This site on a Flavobacteriaceae endonuclease poses a mixed chemical problem. Hydrophobic side chains and a stretch of β-strand lie among lysines and arginines, so a binder has to cover greasy surface while accommodating charges and backbone groups that would otherwise be satisfied by water.

The target sequence is: MKKSHVYFMTNKNNTVIYIGVTANLLKRVYEHKTKKYKSAFTSKYNCDKLVYFEEYSDITQAITREKQLKAGNRKKRKV

The starting binder, a nanobody, is: QVQLQESGGGLVQPGGSLRLSCTASESLFDDDYLGWYRQISGKERELVARIEIKDGSTDYSDSVKGRFTITRDNTKNTVYLQMNSLKRGDTAVYYCNAERLVNNFIDEIWGQGTQVTVSS

This is the structural model for those sequences.
Amino acid sequence: MKKSHVYFMTNKNNTVIYIGVTANLLKRVYEHKTKKYKSAFTSKYNCDKLVYFEEYSDITQAITREKQLKAGNRKKRKV
Amino acid sequence: QVQLQESGGGLVQPGGSLRLSCTASESLFDDDYLGWYRQISGKERELVARIEIKDGSTDYSDSVKGRFTITRDNTKNTVYLQMNSLKRGDTAVYYCNAERLVNNFIDEIWGQGTQVTVSS
């Protein structure tokens, strides 16, 4: 059974953070490090350092967690 | 929260044209990107075209260069994808996407998708 992850990527200076969800953490991190999607913001801001992850048995739980984290980030913008 | 609403998908014959629209529910920041991805059945979602809101800089996948054009109307918070010379291989669900930086976090926003079918 395949585990799912919520994960954080950041740049060298820890100034820009990407939050993602994946069913294949190693592949996804490799894609970030090699800039597979050159036009994505993670490539623009060089977010190629994995600094945190949470493991879930169900992708739906990981997606729910991702949404909670992203909603909190948007609220902080208004403060 | 920004929400994206797509329209303009449908059924078209090979060689035909369609125009997709995507409207953001609020104004985007200058450094934000708005664009289109597609998911061909059985494949990963892939970039089609995107445009930077500030300066109108565009990026296209090789598979659509010369056939598709992305344009913007910042007064309507809308981008358009003009799709010409459509091929059966362009059949996919097309998703509008925005990328932005919010409180030092990269924020990705997706539309629900619109089906484009190229078939005779």

Numbering runs sequentially along each chain, without an antibody numbering scheme. All structures here are computer models, and every effect on binding is predicted from them rather than measured. Each candidate is built from, and compared with, the best design so far, called the template.

## Candidate 1: F105G

Introducing F105G into the binder lowers its predicted affinity. In the template, this CDR3 phenylalanine rests against the target's I17, I19 and N73. Glycine has no side chain to cover the isoleucines and also loosens the backbone. Either effect could explain why the candidate cannot be placed reliably on the target.

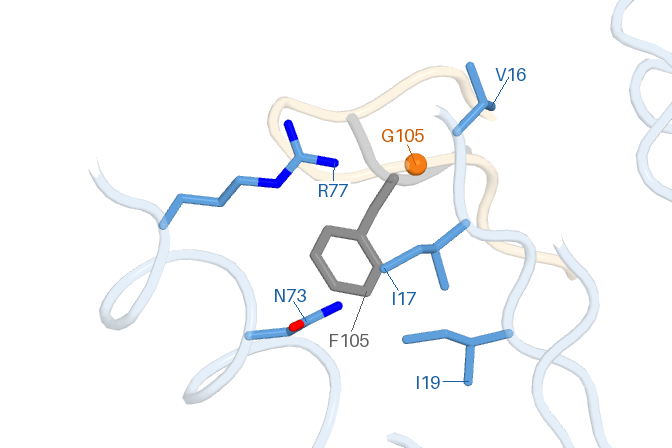
F105G near target I17, I19 and N73, with the old side chain gray, the new one orange and target residues blue. Here and below, any dashes link polar atoms that lie close in one sampled model; only those that persist from model to model count as bonds in the text.

## Candidate 2: N103W

The N103W variant is seemingly a weaker binder in the model. The original CDR3 asparagine hydrogen-bonds to the backbone of target N73 and lies against K76 and R77. No trustworthy pose emerges with tryptophan, perhaps because its large ring suits this polar spot less well than a small amide. The template stays.

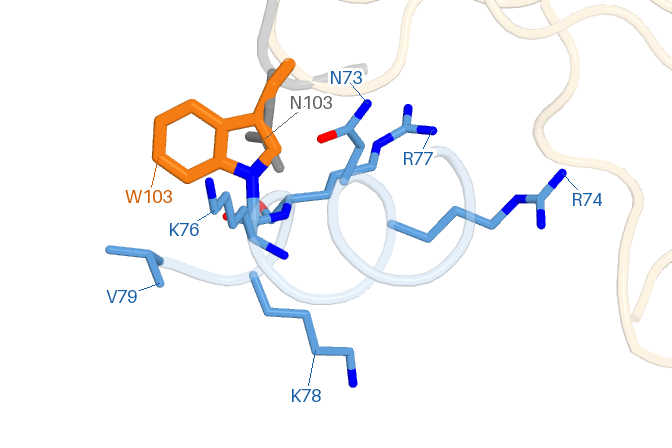
N103W beside target N73, K76 and R77.

## Candidate 3: R100F, F105L, E108H

Consider R100F, F105L and E108H together in CDR3. They are predicted to hurt binding, and the pose becomes uncertain. Removing the binder's R100 should relieve repulsion from target R77, but leucine offers less surface at 105, and replacing E108 disturbs a hydrogen bond to target Y18. The loss cannot be assigned to any one replacement.

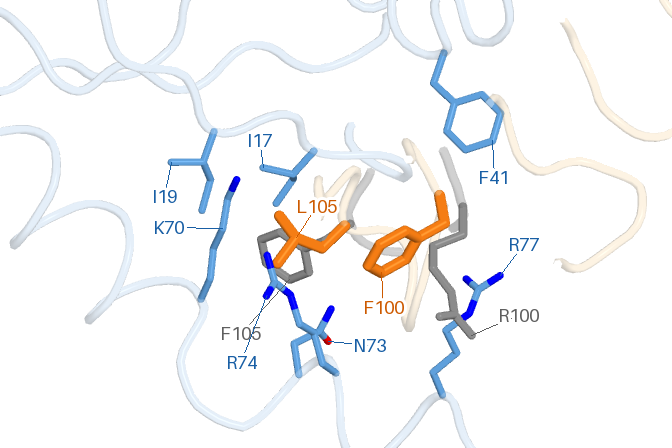
F105L and R100F with target I17, I19, F41 and R77.

## Candidate 4: D31S, R50W, R100F

When D31S, R50W and R100F enter the template, predicted binding improves. In CDR1, D31 only grazes target F41 and K44, and serine makes no lasting contact. In CDR2, R50 hydrogen-bonds to the backbone of target S39, whereas tryptophan leans on A40. F100 merely brushes target F41 and R77, but no longer sets a positive charge beside the latter.

Elsewhere, binder D32 gains contact with target F41, while binder Y33 and E99 engage A40. The binder's E44 loses both a salt bridge to target K27 and its unfavorable proximity to E31, and binder I106 leaves target T42. Shedding arginines opposite a basic surface plausibly helps, though no replacement is isolated. All three carry forward.

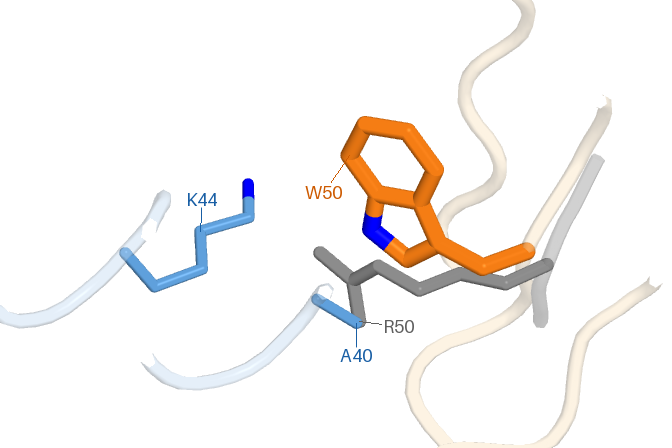
R50W near target A40 and K44, with the old binder laid onto the new pose.

## Candidate 5: L101W, V102W, N104W

Introducing L101W, V102W and N104W sharply lowers predicted affinity. In the template's CDR3, L101 meets target V16 and F41, V102 meets N73 and R77, and N104 pairs backbone to backbone with I17. With the tryptophans, no dependable arrangement is found. So much bulk may crowd the loop away from the target's strand.

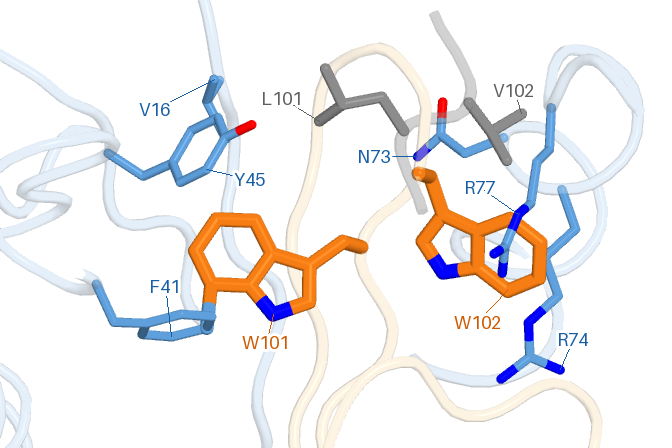
V102W and L101W among target V16, F41, N73 and R77.

## Candidate 6: F105L

The F105L variant, modelled on the target, seems to bind about as well as the template. Leucine keeps phenylalanine's contacts with target I17, I19 and N73 but misses F8. Binder V102 gains a backbone hydrogen bond to N73, while binder E99 loses its packing against target A40 and binder E44 again approaches target E31. Set beside glycine, this suggests that position 105 needs hydrophobic bulk but not necessarily a ring. The template retains F105.

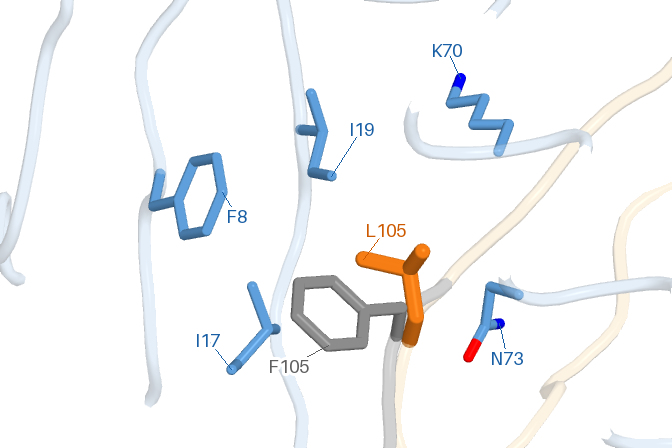
F105L with target F8, I17, I19 and N73.

## Candidate 7: L101Y

Now take L101Y alone. It is predicted to hurt binding badly. The template's leucine fits against target V16 and F41, whereas the tyrosine version has no convincing pose. A longer, rigid ring with a hydroxyl probably fits this hydrophobic space poorly, which would also be consistent with the outcome of candidate 5.

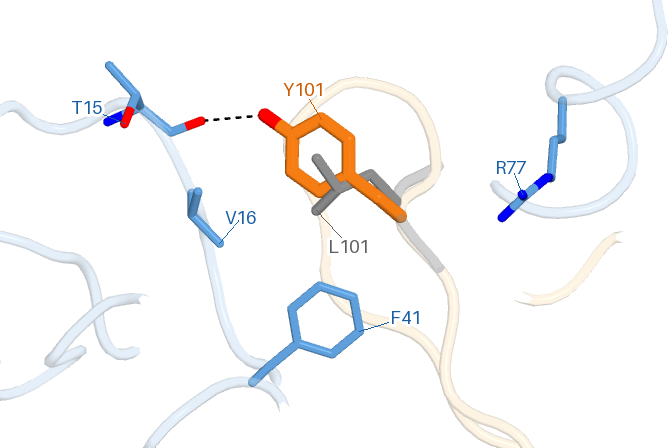
L101Y beside target V16 and F41.

## Candidate 8: Y33Q, W50M, E99Y

When Y33Q, W50M and E99Y are introduced, computed binding declines steeply and the pose is unresolved. All three original residues touch target A40. Binder Y33 also meets F41 and K44, and E99 hydrogen-bonds to the backbone of A40 and F41. Losing the aromatic rings and the carboxylate together probably dismantles this patch, but their shares cannot be separated.

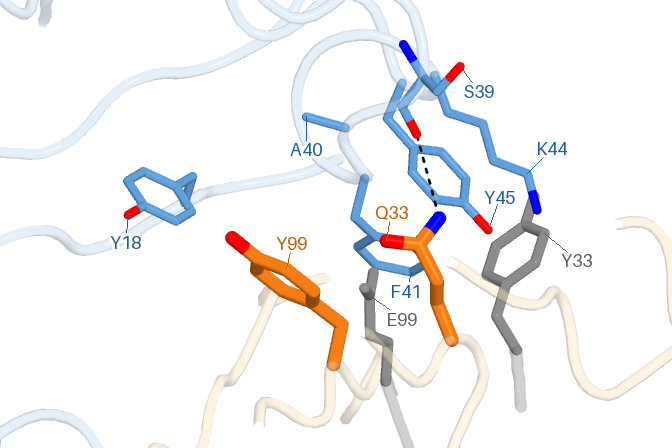
E99Y and Y33Q around target A40, F41 and K44.

## Candidate 9: E52Q, D55G, E108Q

Introducing E52Q, D55G and E108Q greatly raises predicted affinity. The CDR2 positions 52 and 55 make no persistent target contact before or after. Binder E108 lightly touches target R74, and glutamine also skims Y18 and S39. Elsewhere, binder E99 gains a hydrogen bond to target S39, and binder E44 forms a salt bridge with R28, albeit near the like-charged E31. Binder L101 loses target V16.

These contacts hardly explain so large a gain, and simple charge matching would argue against removing acids opposite a basic target. An indirect effect on loop shape is possible. The whole set joins the template.

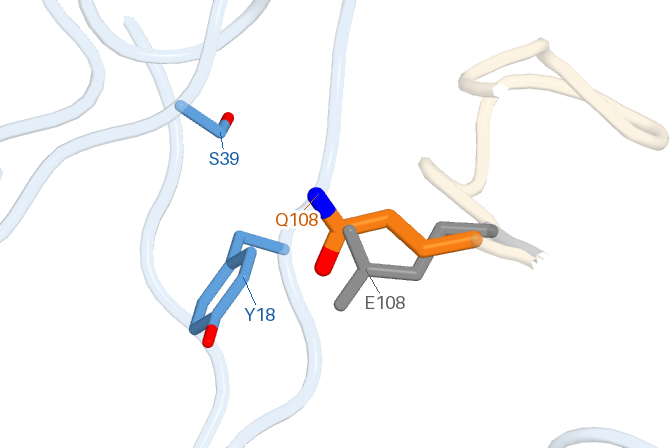
E108Q near target Y18 and S39.

## Candidate 10: W50R, Q52E, G55D

The variant carrying W50R, Q52E and G55D is predicted to be a much weaker binder, with no reliable placement. It restores the starting CDR2. Of the replaced residues, only W50 has a steady partner, target A40, and arginine trades that broad ring for a flexible positive charge. The returning acids may contribute too.

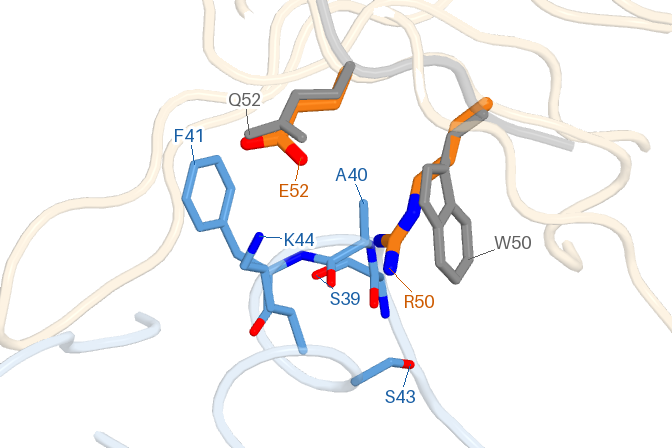
W50R and Q52E near target S39, A40 and K44, with the variant laid onto the earlier design's pose.

## Candidate 11: D30I, E99G, N103S

Next come D30I, E99G and N103S. They hurt predicted binding severely and leave the pose in doubt. In the template, D30 has no stable partner and N103 only brushes target N73 and K76. E99, however, hydrogen-bonds to target S39 and the backbone of A40 and F41. Glycine cannot supply those side-chain bonds, making it the likeliest cause, though it is not tested alone.

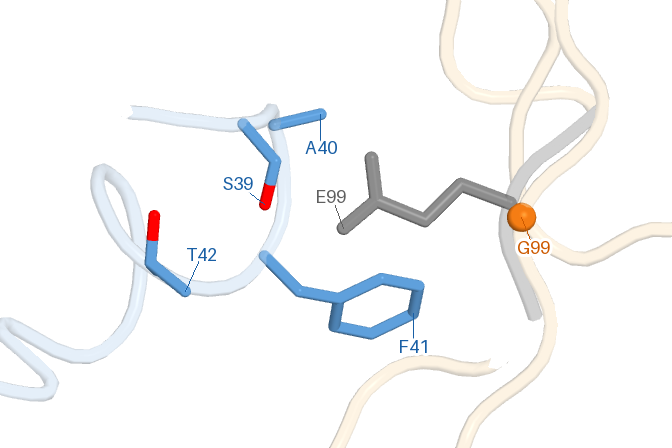
E99G beside target S39, A40 and F41, with the variant laid onto the earlier design's pose.

## Candidate 12: D32M, Y33L, L101N

When D32M, Y33L and L101N go into the template, modelled binding falls sharply. Each original residue contacts target F41, and Y33 also covers A40. The candidate yields no credible complex, perhaps because the enclosure around F41 loses an aromatic wall and gains a polar amide in place of leucine.

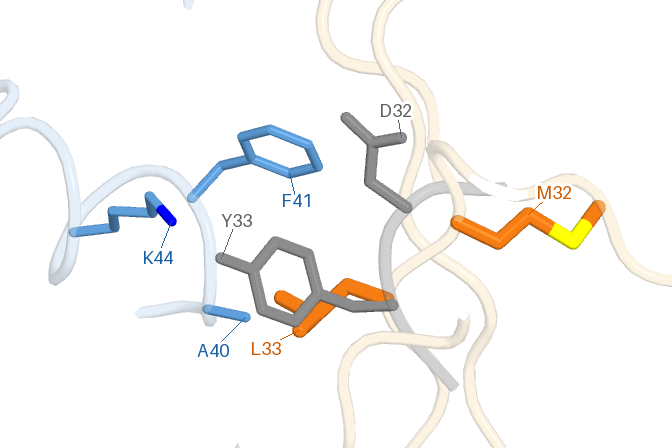
Y33L and D32M around target A40, F41 and K44, with the variant laid onto the earlier design's pose.

## Candidate 13: W50R, Q52E, G55S

Introducing W50R, Q52E and G55S greatly lowers expected affinity, again without a settled pose. As in candidate 10, the tryptophan against target A40 is removed, but position 55 now stays neutral. An acid there is therefore not required for the decline. W50R, Q52E and the loss of glycine all remain possible causes.

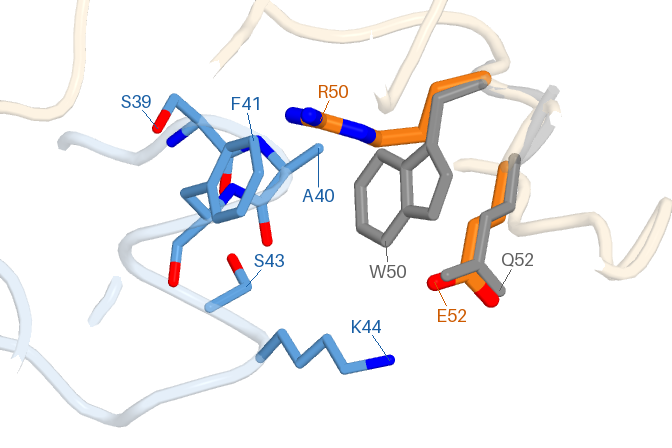
W50R and Q52E near target A40, F41 and K44, with the variant laid onto the earlier design's pose.

## Candidate 14: E99N

The E99N variant appears in the model to be a far weaker binder, and its position is uncertain. Asparagine can hydrogen-bond, but it is shorter than glutamate and uncharged. It probably cannot reproduce the bonds to target S39 and the backbone of A40 and F41. This isolated replacement supports the suspicion about position 99 in candidates 8 and 11.

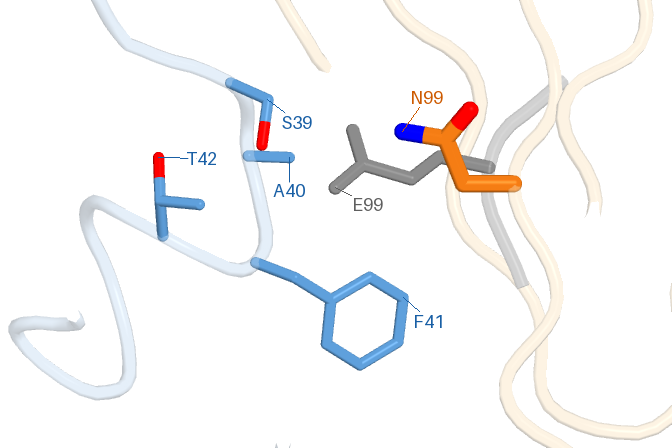
E99N beside target S39, A40 and F41, with the variant laid onto the earlier design's pose.

## Candidate 15: D32N, L101G, F105L

Consider D32N, L101G and F105L. Together they are predicted to hurt binding greatly, with no clear pose remaining. Binder D32 and L101 both touch target F41, while F105 covers F8, I17, I19 and N73. Since F105L is tolerated on an earlier template, suspicion falls on the other replacements, especially glycine, which strips hydrophobic cover from F41.

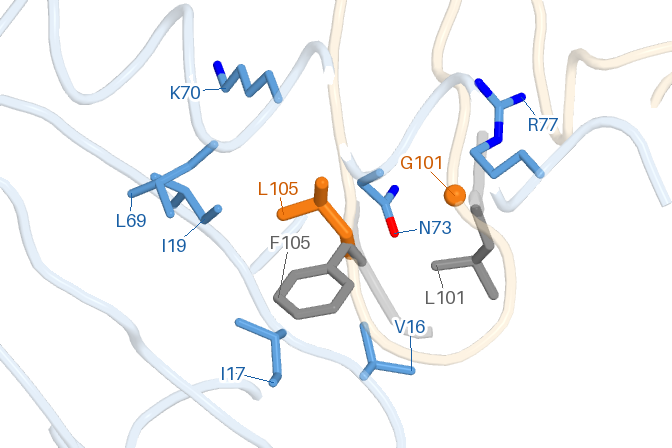
F105L and L101G with target V16, I17, I19 and N73.

## Candidate 16: L28V

When L28V is introduced into the template, predicted binding improves. Neither leucine nor valine at this CDR1 position holds a contact with the target, although binder N104 newly touches target T15. Any influence is presumably indirect, and the contacts do not explain it. The replacement is kept.

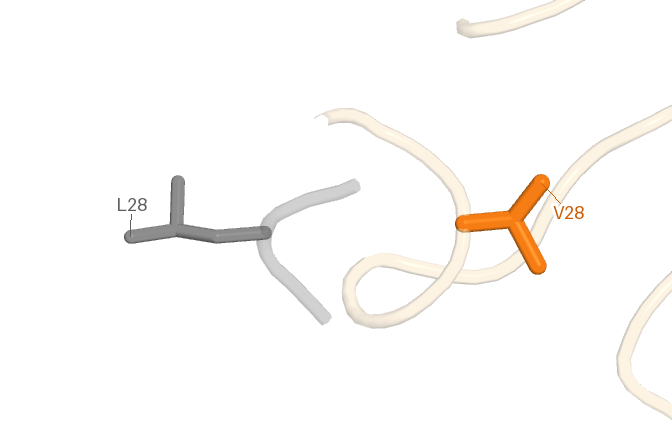
L28V, with the old binder laid onto the new pose and no target residue close enough to draw.

## What the target asks of a binder

Candidate 16 is the best design overall, carrying L28V, D31S, R50W, E52Q, D55G, R100F and E108Q. It has a confidently modelled interface and is predicted to bind far better than the starting nanobody.

Its sequence is: QVQLQESGGGLVQPGGSLRLSCTASESVFDSDYLGWYRQISGKERELVAWIQIKGGSTDYSDSVKGRFTITRDNTKNTVYLQMNSLKRGDTAVYYCNAEFLVNNFIDQIWGQGTQVTVSS

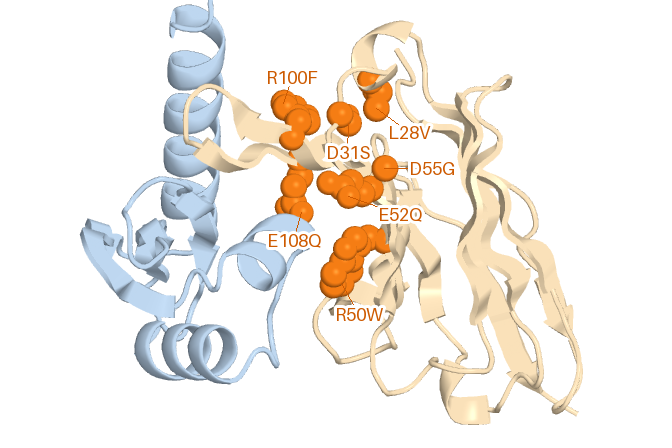
The final complex, with the target pale blue, the binder pale orange and side chains that differ from the start as orange spheres.

The predictions favor a CDR3 that pairs with the target's strand, with binder N104 and I106 bonding to the backbone of I17. I106 also covers target V16, Y18 and F41, and position 105 wants a sizeable hydrophobe, phenylalanine or leucine, against I17 and I19.

Around target A40 and F41, the models favor glutamate at binder 99 for hydrogen bonding and leucine at 101 for packing. Aromatics at 33 and 50 complete this patch, although their evidence comes only from combined replacements. At the basic rim, binder D107 pairs with target R74 and binder E44 with R28, but neither is tested. Neutral residues at 52, 55, 100 and 108 accompany the predicted gains, so a basic target does not simply call for more acid.

The predictions argue against shortening E99, putting glycine at 105, forcing bulky rings into 101 or 103, and stripping away the side chains that enclose target F41.